The target is the DNA-binding response regulator MtrA from Nitrososphaerota.

Target sequence: MTIRKILIIDDESDIAFVFKIILEEKGFVANVYNDPFIALSGYKPCYYALVMIDLRLPGMTGFELYNQLRKIDNITKICFLTSSEQFHKQYRSNEFQDFDPNLFIQKPVEITVLIDKITKIIEM

Starting nanobody, numbered sequentially along the chain: EVQLVESGGGLVQPGGSLRLSCVGSGRYFVYLIVGWYRQAPGQEPEFLARITRGGSADYADSVKGRFTISRDLAKSTVYLQMDYLKPEDTAVYYCNAELKWLRISAWGQGTQVTVSS

In silico complex, binder last:
């Protein structure tokens, strides 16, 4: 059985750490970056089962980070964490209308629902 | 799985002080926002104070200047210092730990505070 590795990129450090702890309790390995530029510079292509990107990040959006990662890794599954406000803004953007809606996880979200969504994305 | 245990309640005279404690369990308790609430018989629950991991606190207007929330991260404990207590402060006091975006919310069993001569 291969242990599933998850990368979390979210500038809200305490929340990201709670998320990491919960994933570890469910049998995942989870790594966290709070700074998208550091996450990008240290990124290991084709290493993670899933990369989770918060759409609001300091210095770039989560979509900008996605685009940079896709320049060096076009295989690894990537999903986005959004607020209701960010989701409405994205709906109006042509750049993002082609994304599979199942790759967006809207906050707030219950832990059991979150784990189910992550598992389904990994298995897609 | 976060579990909370309140303590420090009891009987106190008007004008007196009490310090309530909320001890939390679990690996991520210290990352949660912790708040104090109270409920008197026949009344709706009342928010009193809350504190973040970083120590940022806010208070209900009804208790500003009399109640102080604080925390000790190393002991996984949040405190409510209650000064200048009045009979109308008589209630069961509850702590709550939450993280809204993961819909985490945990409550203690409560501790009775009675302010009476």
């Amino acid at each position: 059985m291969t242990i599933r590795k998850i990368l979390i990129i979210d500038d809200e450090s305490d929340i990201a750490f709670v998320f990491k702890i919960i994933l570890e309790e469910k049998g995942f390995v989870a790594n966290v970056y709070n700074d998208p530029f550091i996450a990008l510079s240290g990124y290991k292509p084709c290493y993670y089962a899933l990369v989770m990107i918060d759409l609001r990040l300091p210095g770039m959006t989560g979509f900008e980070l996605y685009n940079q990662l896709r320049k060096i890794d076009n295989i690894t599954k990537i999903c986005f964490l959004t607020s209701s406000e960010q989701f409405h803004k994205q709906y109006r953007s042509n750049e993002f209308q082609d994304f599979d809606p199942n790759l967006f996880i809207q906050k707030p979200v219950e832990i059991t629902v979150l784990i189910d969504k992550i598992t389904k994305i990994i298995e897609m | 799985e976060v579990q909370l245990v309140e303590s420090g309640g009891g009987l106190v005279q008007p004008g007196g002080s009490l310090r309530l404690s909320c001890v939390g369990s679990g690996r991520y308790f210290v990352y949660l926002i912790v708040g104090w609430y109270r409920q008197a018989p026949g009344q709706e629950p009342e928010f009193l104070a809350r504190i973040t991991r970083g120590g940022s606190a806010d208070y209900a207007d009804s208790v500003k200047g009399r109640f102080t929330i604080s925390r000790d991260l190393a002991k996984s404990t949040v405190y409510l210092q209650m000064d200048y207590l009045k009979p109308e402060d008589t209630a069961v006091y509850y702590c709550n730990a939450e993280l809204k975006w993961l819909r985490i919310s945990a409550w203690g069993q409560g501790t009775q505070v009675t302010v009476s001569s």

All structures and binding effects here are model predictions, and experiments might show something different.

Relative to the starting design, which is the initial template, R53L/L102I makes the predicted interaction with MtrA much weaker. In the template, Arg53 forms a salt bridge with target Asp14, and Leu102 rests on target Val18. The candidate has no reliable bound position. Leucine cannot keep the charge pair, and isoleucine branches closer to the backbone, so either mutation could be responsible.

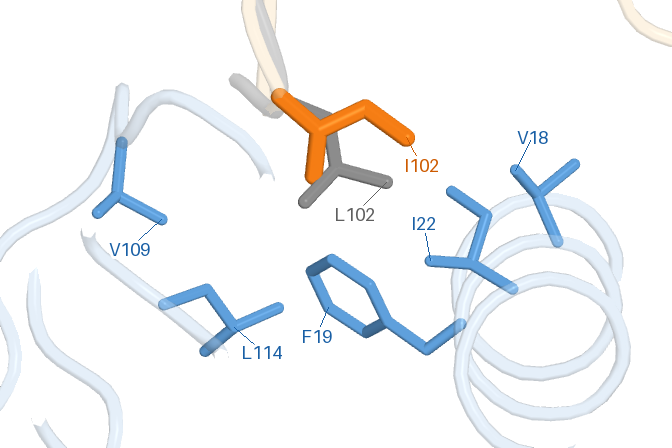
L102I beside target Val18, Phe19 and Ile22, with the old side chain gray, the new one orange and target residues blue. Here and below, any dashes link polar atoms that lie close in one sampled model; the discussion ignores those that don't recur across predictions.

When Y28V/L99I is introduced into the template, predicted binding declines. Binder Tyr28 covers target Val18, Ile21 and Ile22, whereas the shorter valine no longer reaches Ile22. Binder Ile99 keeps leucine's contacts with target Ile15 and Val18. The lost reach is a plausible cause, though the two mutations are not separated.

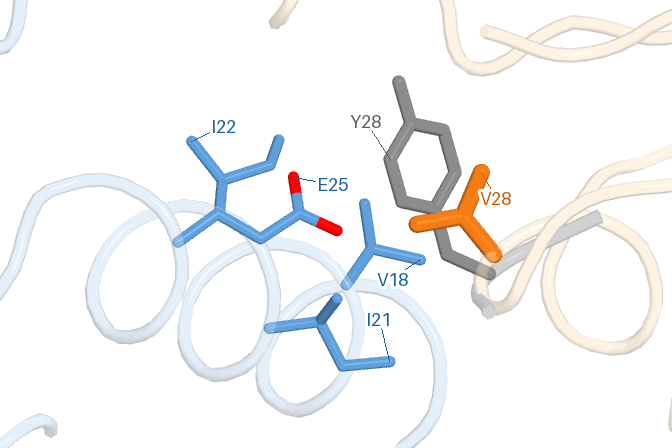
Y28V with target Val18, Ile21, Ile22 and Glu25.

With Y28D/L102R in place, the nanobody is expected to bind far more loosely than the template, and its placement on MtrA becomes uncertain. Both original side chains lie against target Val18. The mutations bring two charges to this nonpolar patch, where shedding their water would probably be costly.

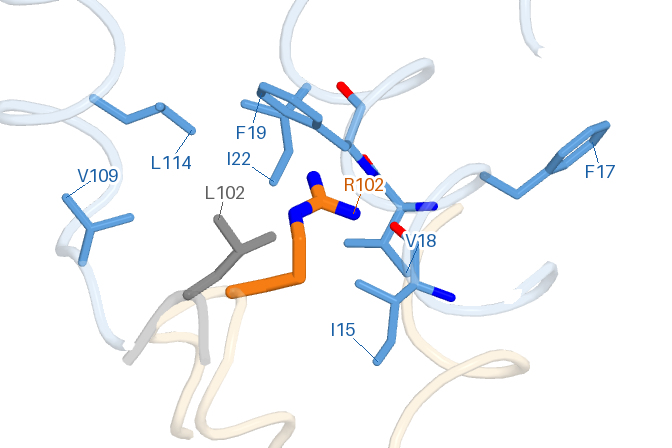
L102R, overlaid on the template's pose, with target Val18, Phe19 and Ile22.

Compared with the template, R103L makes the modelled interaction neither stronger nor weaker, and it is not kept. Leucine lies along target Pro108, Val109 and Glu110 just as arginine does. This suggests that the positive charge adds little here, despite the nearby glutamate.

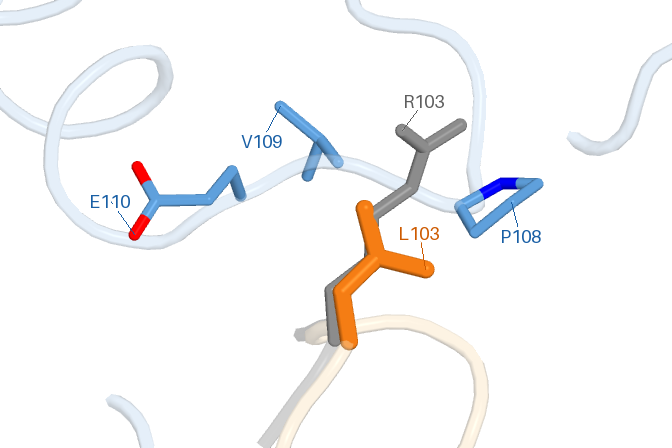
R103L with target Pro108, Val109 and Glu110.

When L102F/R103K enters the template, predicted binding improves, and this candidate becomes the new template. Where binder Leu102 meets only target Val18, Phe102 also reaches Phe19, Ile22, Ile111 and Leu114. Binder Lys103 keeps arginine's contacts with the target loop. The larger ring probably fills a hydrophobic pocket between the target's helices, although a contribution from the lysine cannot be excluded.

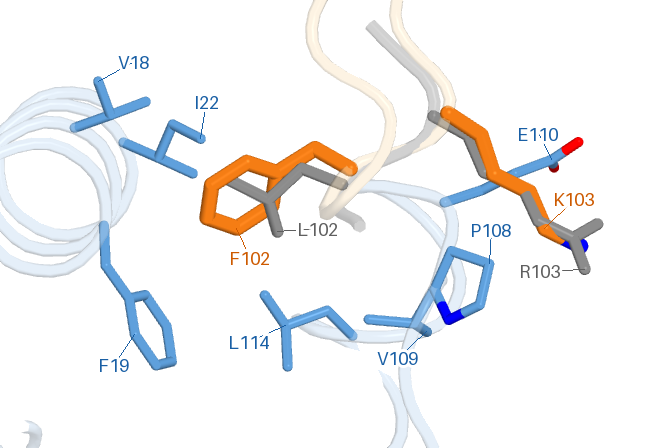
L102F/R103K with target Val18, Phe19, Ile22, Leu114 and Pro108 through Glu110.

Once L99N is made, the nanobody is predicted to bind more loosely than the template. Binder Leu99 sits against target Ile15 and Val18, which asparagine only grazes. Elsewhere, binder Phe102 trades target Ile22 for Val109, while binder Tyr31 and Arg53 pick up packing against target Ile21 and Asp14, respectively. A short polar side chain may cover this surface poorly.

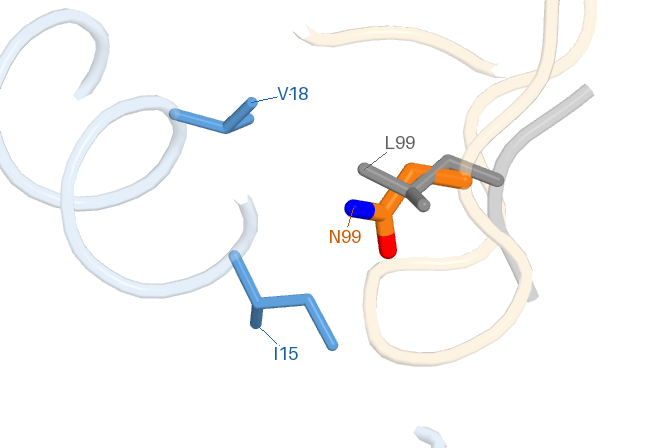
L99N with target Ile15 and Val18.

Relative to the template, R27M/Y28D makes the computed interaction far weaker, with no dependable binding pose. Methionine cannot form the salt bridge that binder Arg27 makes with target Glu24. Aspartate, meanwhile, replaces the ring covering target Val18, Ile21 and Ile22. Y28D again appears in a large loss, but again alongside another mutation that may share the blame.

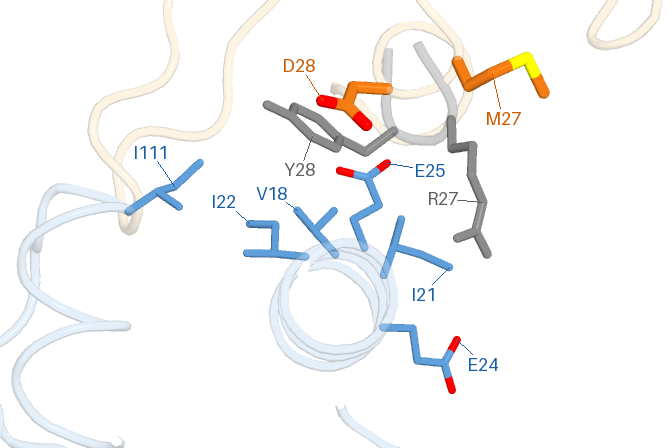
R27M/Y28D with target Val18, Ile21, Ile22 and Glu24.

When F102R/I104A is introduced, predicted binding falls steeply from the template's level, and the nanobody cannot be placed with confidence. Arginine puts a charge where binder Phe102 occupies the hydrophobic pocket, and alanine trims the side chain that touches target Ile111. Both mutations plausibly undermine the nonpolar packing of the binder's CDR3 loop.

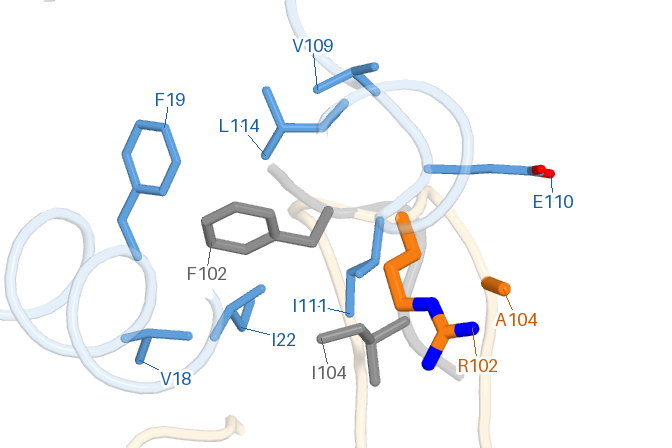
F102R/I104A, overlaid on the template's pose, with target Phe19, Ile22, Ile111 and Leu114.

With L99E, the nanobody is expected to bind about as before, so the template keeps Leu99. Glutamate loses target Val18 and only brushes Ile15, while binder Tyr31 gains target Ile21 and binder Trp101 gains target Pro108. Those gains may compensate, but the contacts do not clearly explain why glutamate is tolerated when asparagine is not.

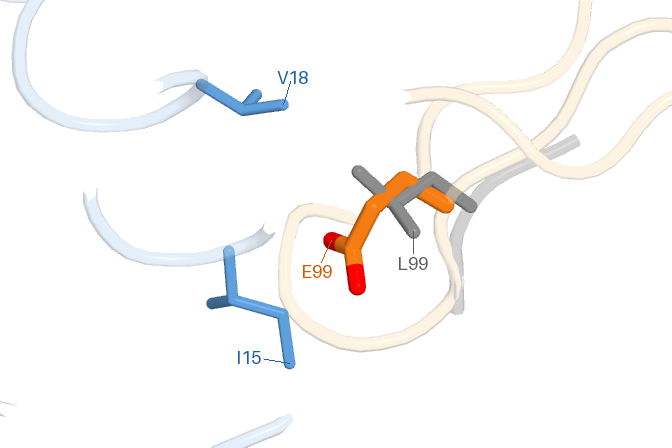
L99E with target Ile15 and Val18.

Against the template, Y31S/I104Y makes the predicted interaction much weaker and leaves the bound arrangement unresolved. Binder Tyr31 spreads over target Asp14, Phe17 and Val18, a surface too broad for serine to cover. Tyrosine at binder position 104 adds bulk where isoleucine meets target Ile111. Lost packing, crowding or both could account for the result.

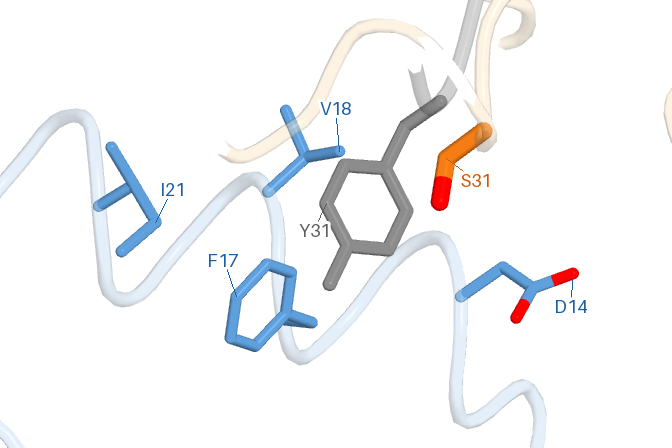
Y31S with target Asp14, Phe17, Val18 and Ile21.

When F102I alone is introduced into the template, modelled binding declines sharply. Isoleucine still touches target Phe19, Ile22 and Ile111 but loses Val18 and Leu114. A new backbone hydrogen bond between binder Lys103 and target Val109 does not make up the difference. This candidate isolates position 102 and suggests that being hydrophobic is not enough: the pocket seems to need the ring's size and shape.

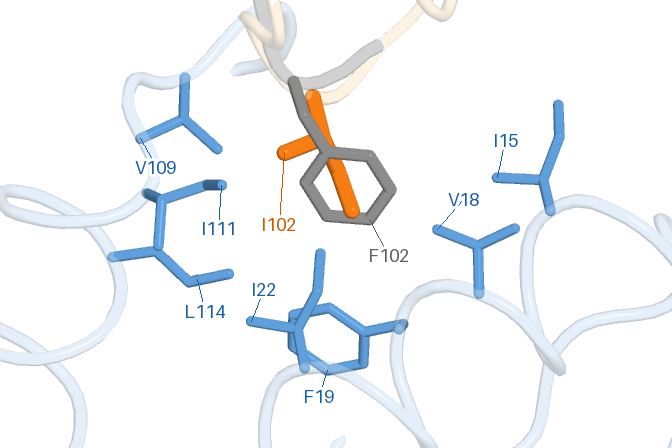
F102I with target Val18, Phe19, Ile22, Ile111 and Leu114.

Once Y28M/W101E is made, the nanobody is predicted to bind more tightly, and both mutations join the template. Binder Met28 keeps target Val18 and Ile21 but gives up Ile22. Binder Glu101 loses tryptophan's contact with target Leu81, yet retains Ile15, Lys107 and the backbone hydrogen bond to Val109. Binder Tyr31 and Arg53 also gain packing against target Ile21 and Asp14, respectively. Glutamate may suit the positive charge of target Lys107, though it also approaches the negative charge of target Glu12. The contacts do not settle which mutation helps.

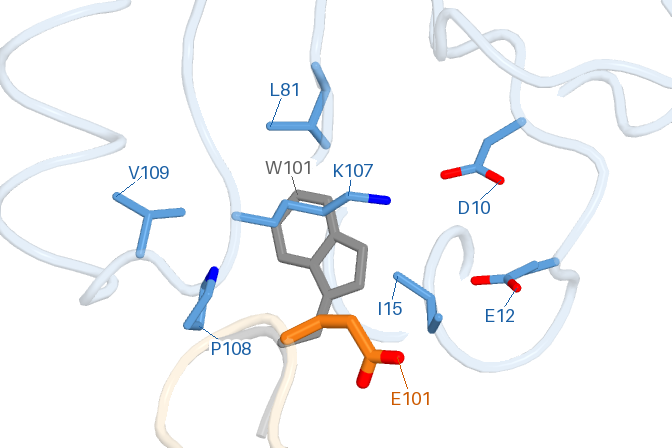
W101E with target Glu12, Ile15, Leu81, Lys107 and Val109.

Relative to this template, F102R makes the computed interaction far weaker, and no trustworthy pose emerges. Binder Phe102 is now surrounded by target Ile15, Val18, Phe19, Ile22 and Leu114, whose side chains offer no partner for a charge. Arginine here is enough on its own to cause a large loss, so it probably contributes in the earlier pairs too.

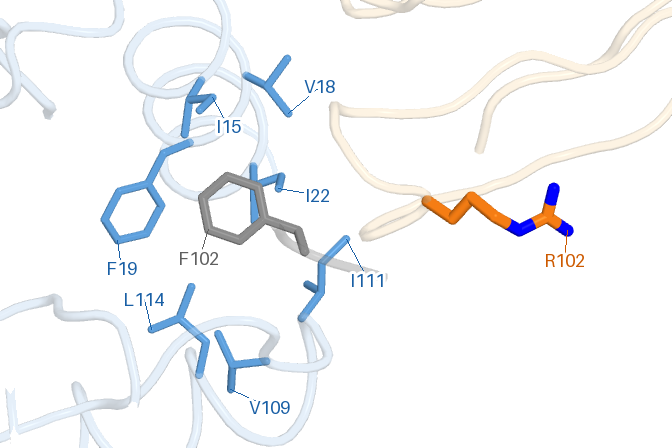
F102R, overlaid on the template's pose, with target Ile15, Val18, Phe19, Ile22 and Leu114.

When F102S/I104M goes into the template, predicted binding drops heavily, again without a well-defined complex. Small, polar serine would leave the pocket largely empty, a likely cause given the other replacements of binder Phe102. Whether methionine can stand in for binder Ile104 against target Ile111 remains open.

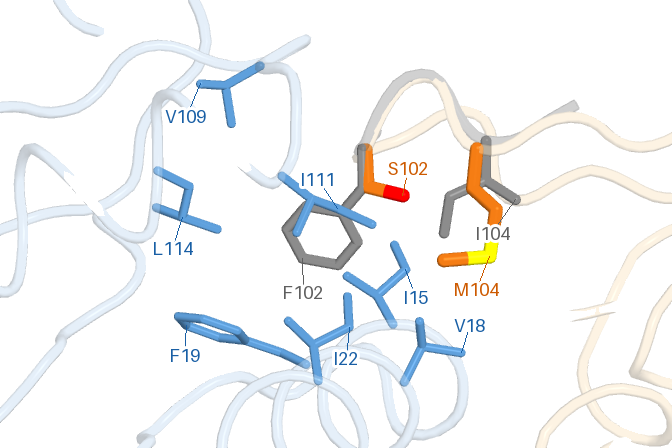
F102S/I104M, overlaid on the template's pose, with target Val18, Phe19, Ile111 and Leu114.

With M28F/L32I, the nanobody is expected to bind far more loosely than the template. Binder Phe28 touches target Val18 and Ile21 as methionine does, while binder position 32 loses its faint contact with Val18. More changes appear in CDR3: binder Leu99 loses target Ile15, binder Glu101 loses target Lys107, and binder Phe102 exchanges target Leu114 for Ile111. One or both CDR1 mutations may therefore shift how the neighboring loop sits.

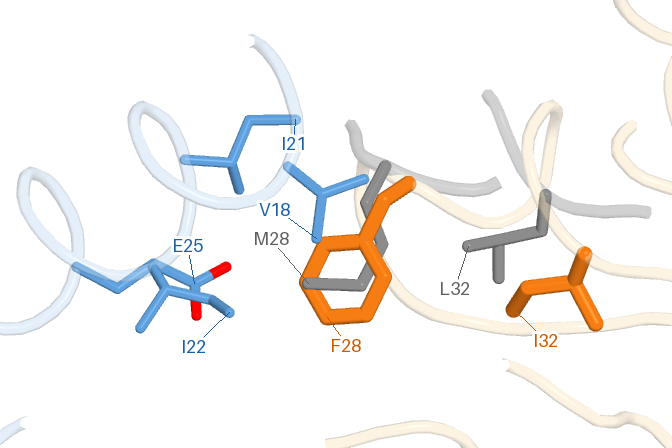
M28F/L32I with target Val18, Ile21, Ile22 and Glu25.

Compared with the template, L99R makes the predicted interaction stronger, and it is carried forward. Arginine preserves leucine's contacts with target Ile15 and Val18 and adds a salt bridge to target Asp14. Its long carbon stem appears to supply the packing that asparagine lacks, while its tip reaches the acid. Charge alone is unlikely to govern this position, since glutamate carries no clear penalty.

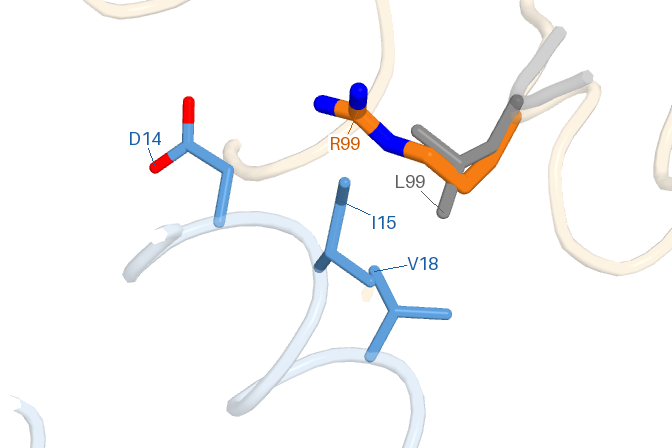
L99R with target Asp14, Ile15 and Val18.

When Y31W is introduced into the updated template, modelled binding holds steady, and tyrosine stays. Tryptophan keeps target Asp14, Phe17 and Val18 but loses Ile21, and binder Glu101 comes near the like-charged target Glu12. Either aromatic side chain seems able to cover this surface, with no benefit from the larger one.

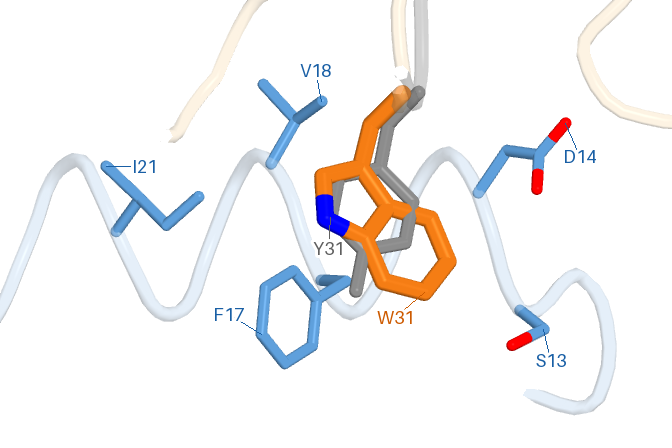
Y31W with target Asp14, Phe17, Val18 and Ile21.

Once T52S is made, the nanobody is predicted to bind as before, and the template is unchanged. Neither threonine nor serine at this CDR2 position makes a lasting contact with MtrA, which probably explains why removing a methyl group matters so little.

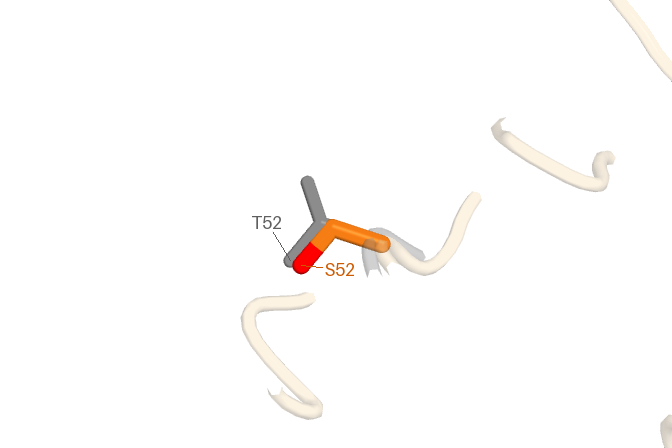
T52S, with no target residue close enough to be drawn.

The best design overall carries Y28M/L99R/W101E/L102F/R103K. It is predicted to bind far better than the starting nanobody, and its interface is modelled with confidence.

Final sequence: EVQLVESGGGLVQPGGSLRLSCVGSGRMFVYLIVGWYRQAPGQEPEFLARITRGGSADYADSVKGRFTISRDLAKSTVYLQMDYLKPEDTAVYYCNAERKEFKISAWGQGTQVTVSS

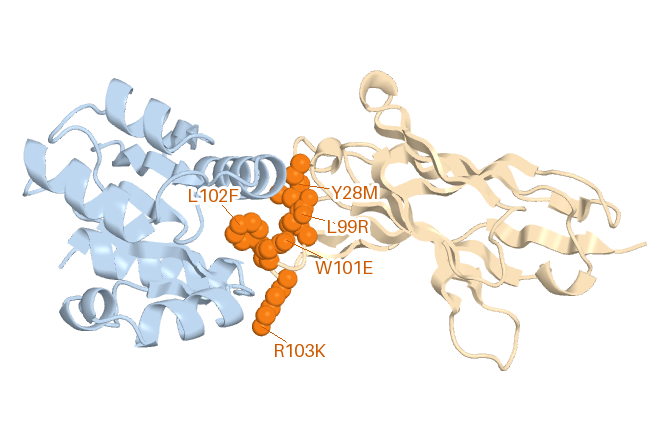
The whole final complex, with the target pale blue, the binder pale orange and side chains that differ from the start as orange spheres.

The predictions favor a binder that covers MtrA's nonpolar helical face at Ile15, Val18, Ile21 and Ile22 and pairs with the acids at its edges. The clearest preference is for phenylalanine at binder position 102, reaching toward target Phe19 and Leu114. At the edges, binder Arg99 combines packing with a salt bridge to target Asp14, and binder Arg27 pairs with target Glu24. Binder Arg53 also touches target Asp14, but of these arginines only Arg99 has its benefit isolated.

Around that core, binder position 31 suits an aromatic side chain, either tyrosine or tryptophan. Binder Met28 and Glu101 are favored as a pair, with methionine on the helical face and glutamate beside target Lys107, its backbone hydrogen-bonded to target Val109. Binder position 103 accepts arginine, lysine or leucine along the target loop, and binder Ile104 provides nonpolar contact with target Ile111.

The predictions argue against smaller or charged replacements for binder Phe102 and against asparagine at position 99. Aspartate, valine or phenylalanine at binder position 28, serine at 31, isoleucine at 32, and replacements of Arg27, Arg53 or Ile104 also call for caution, although each loses only in combination with another mutation.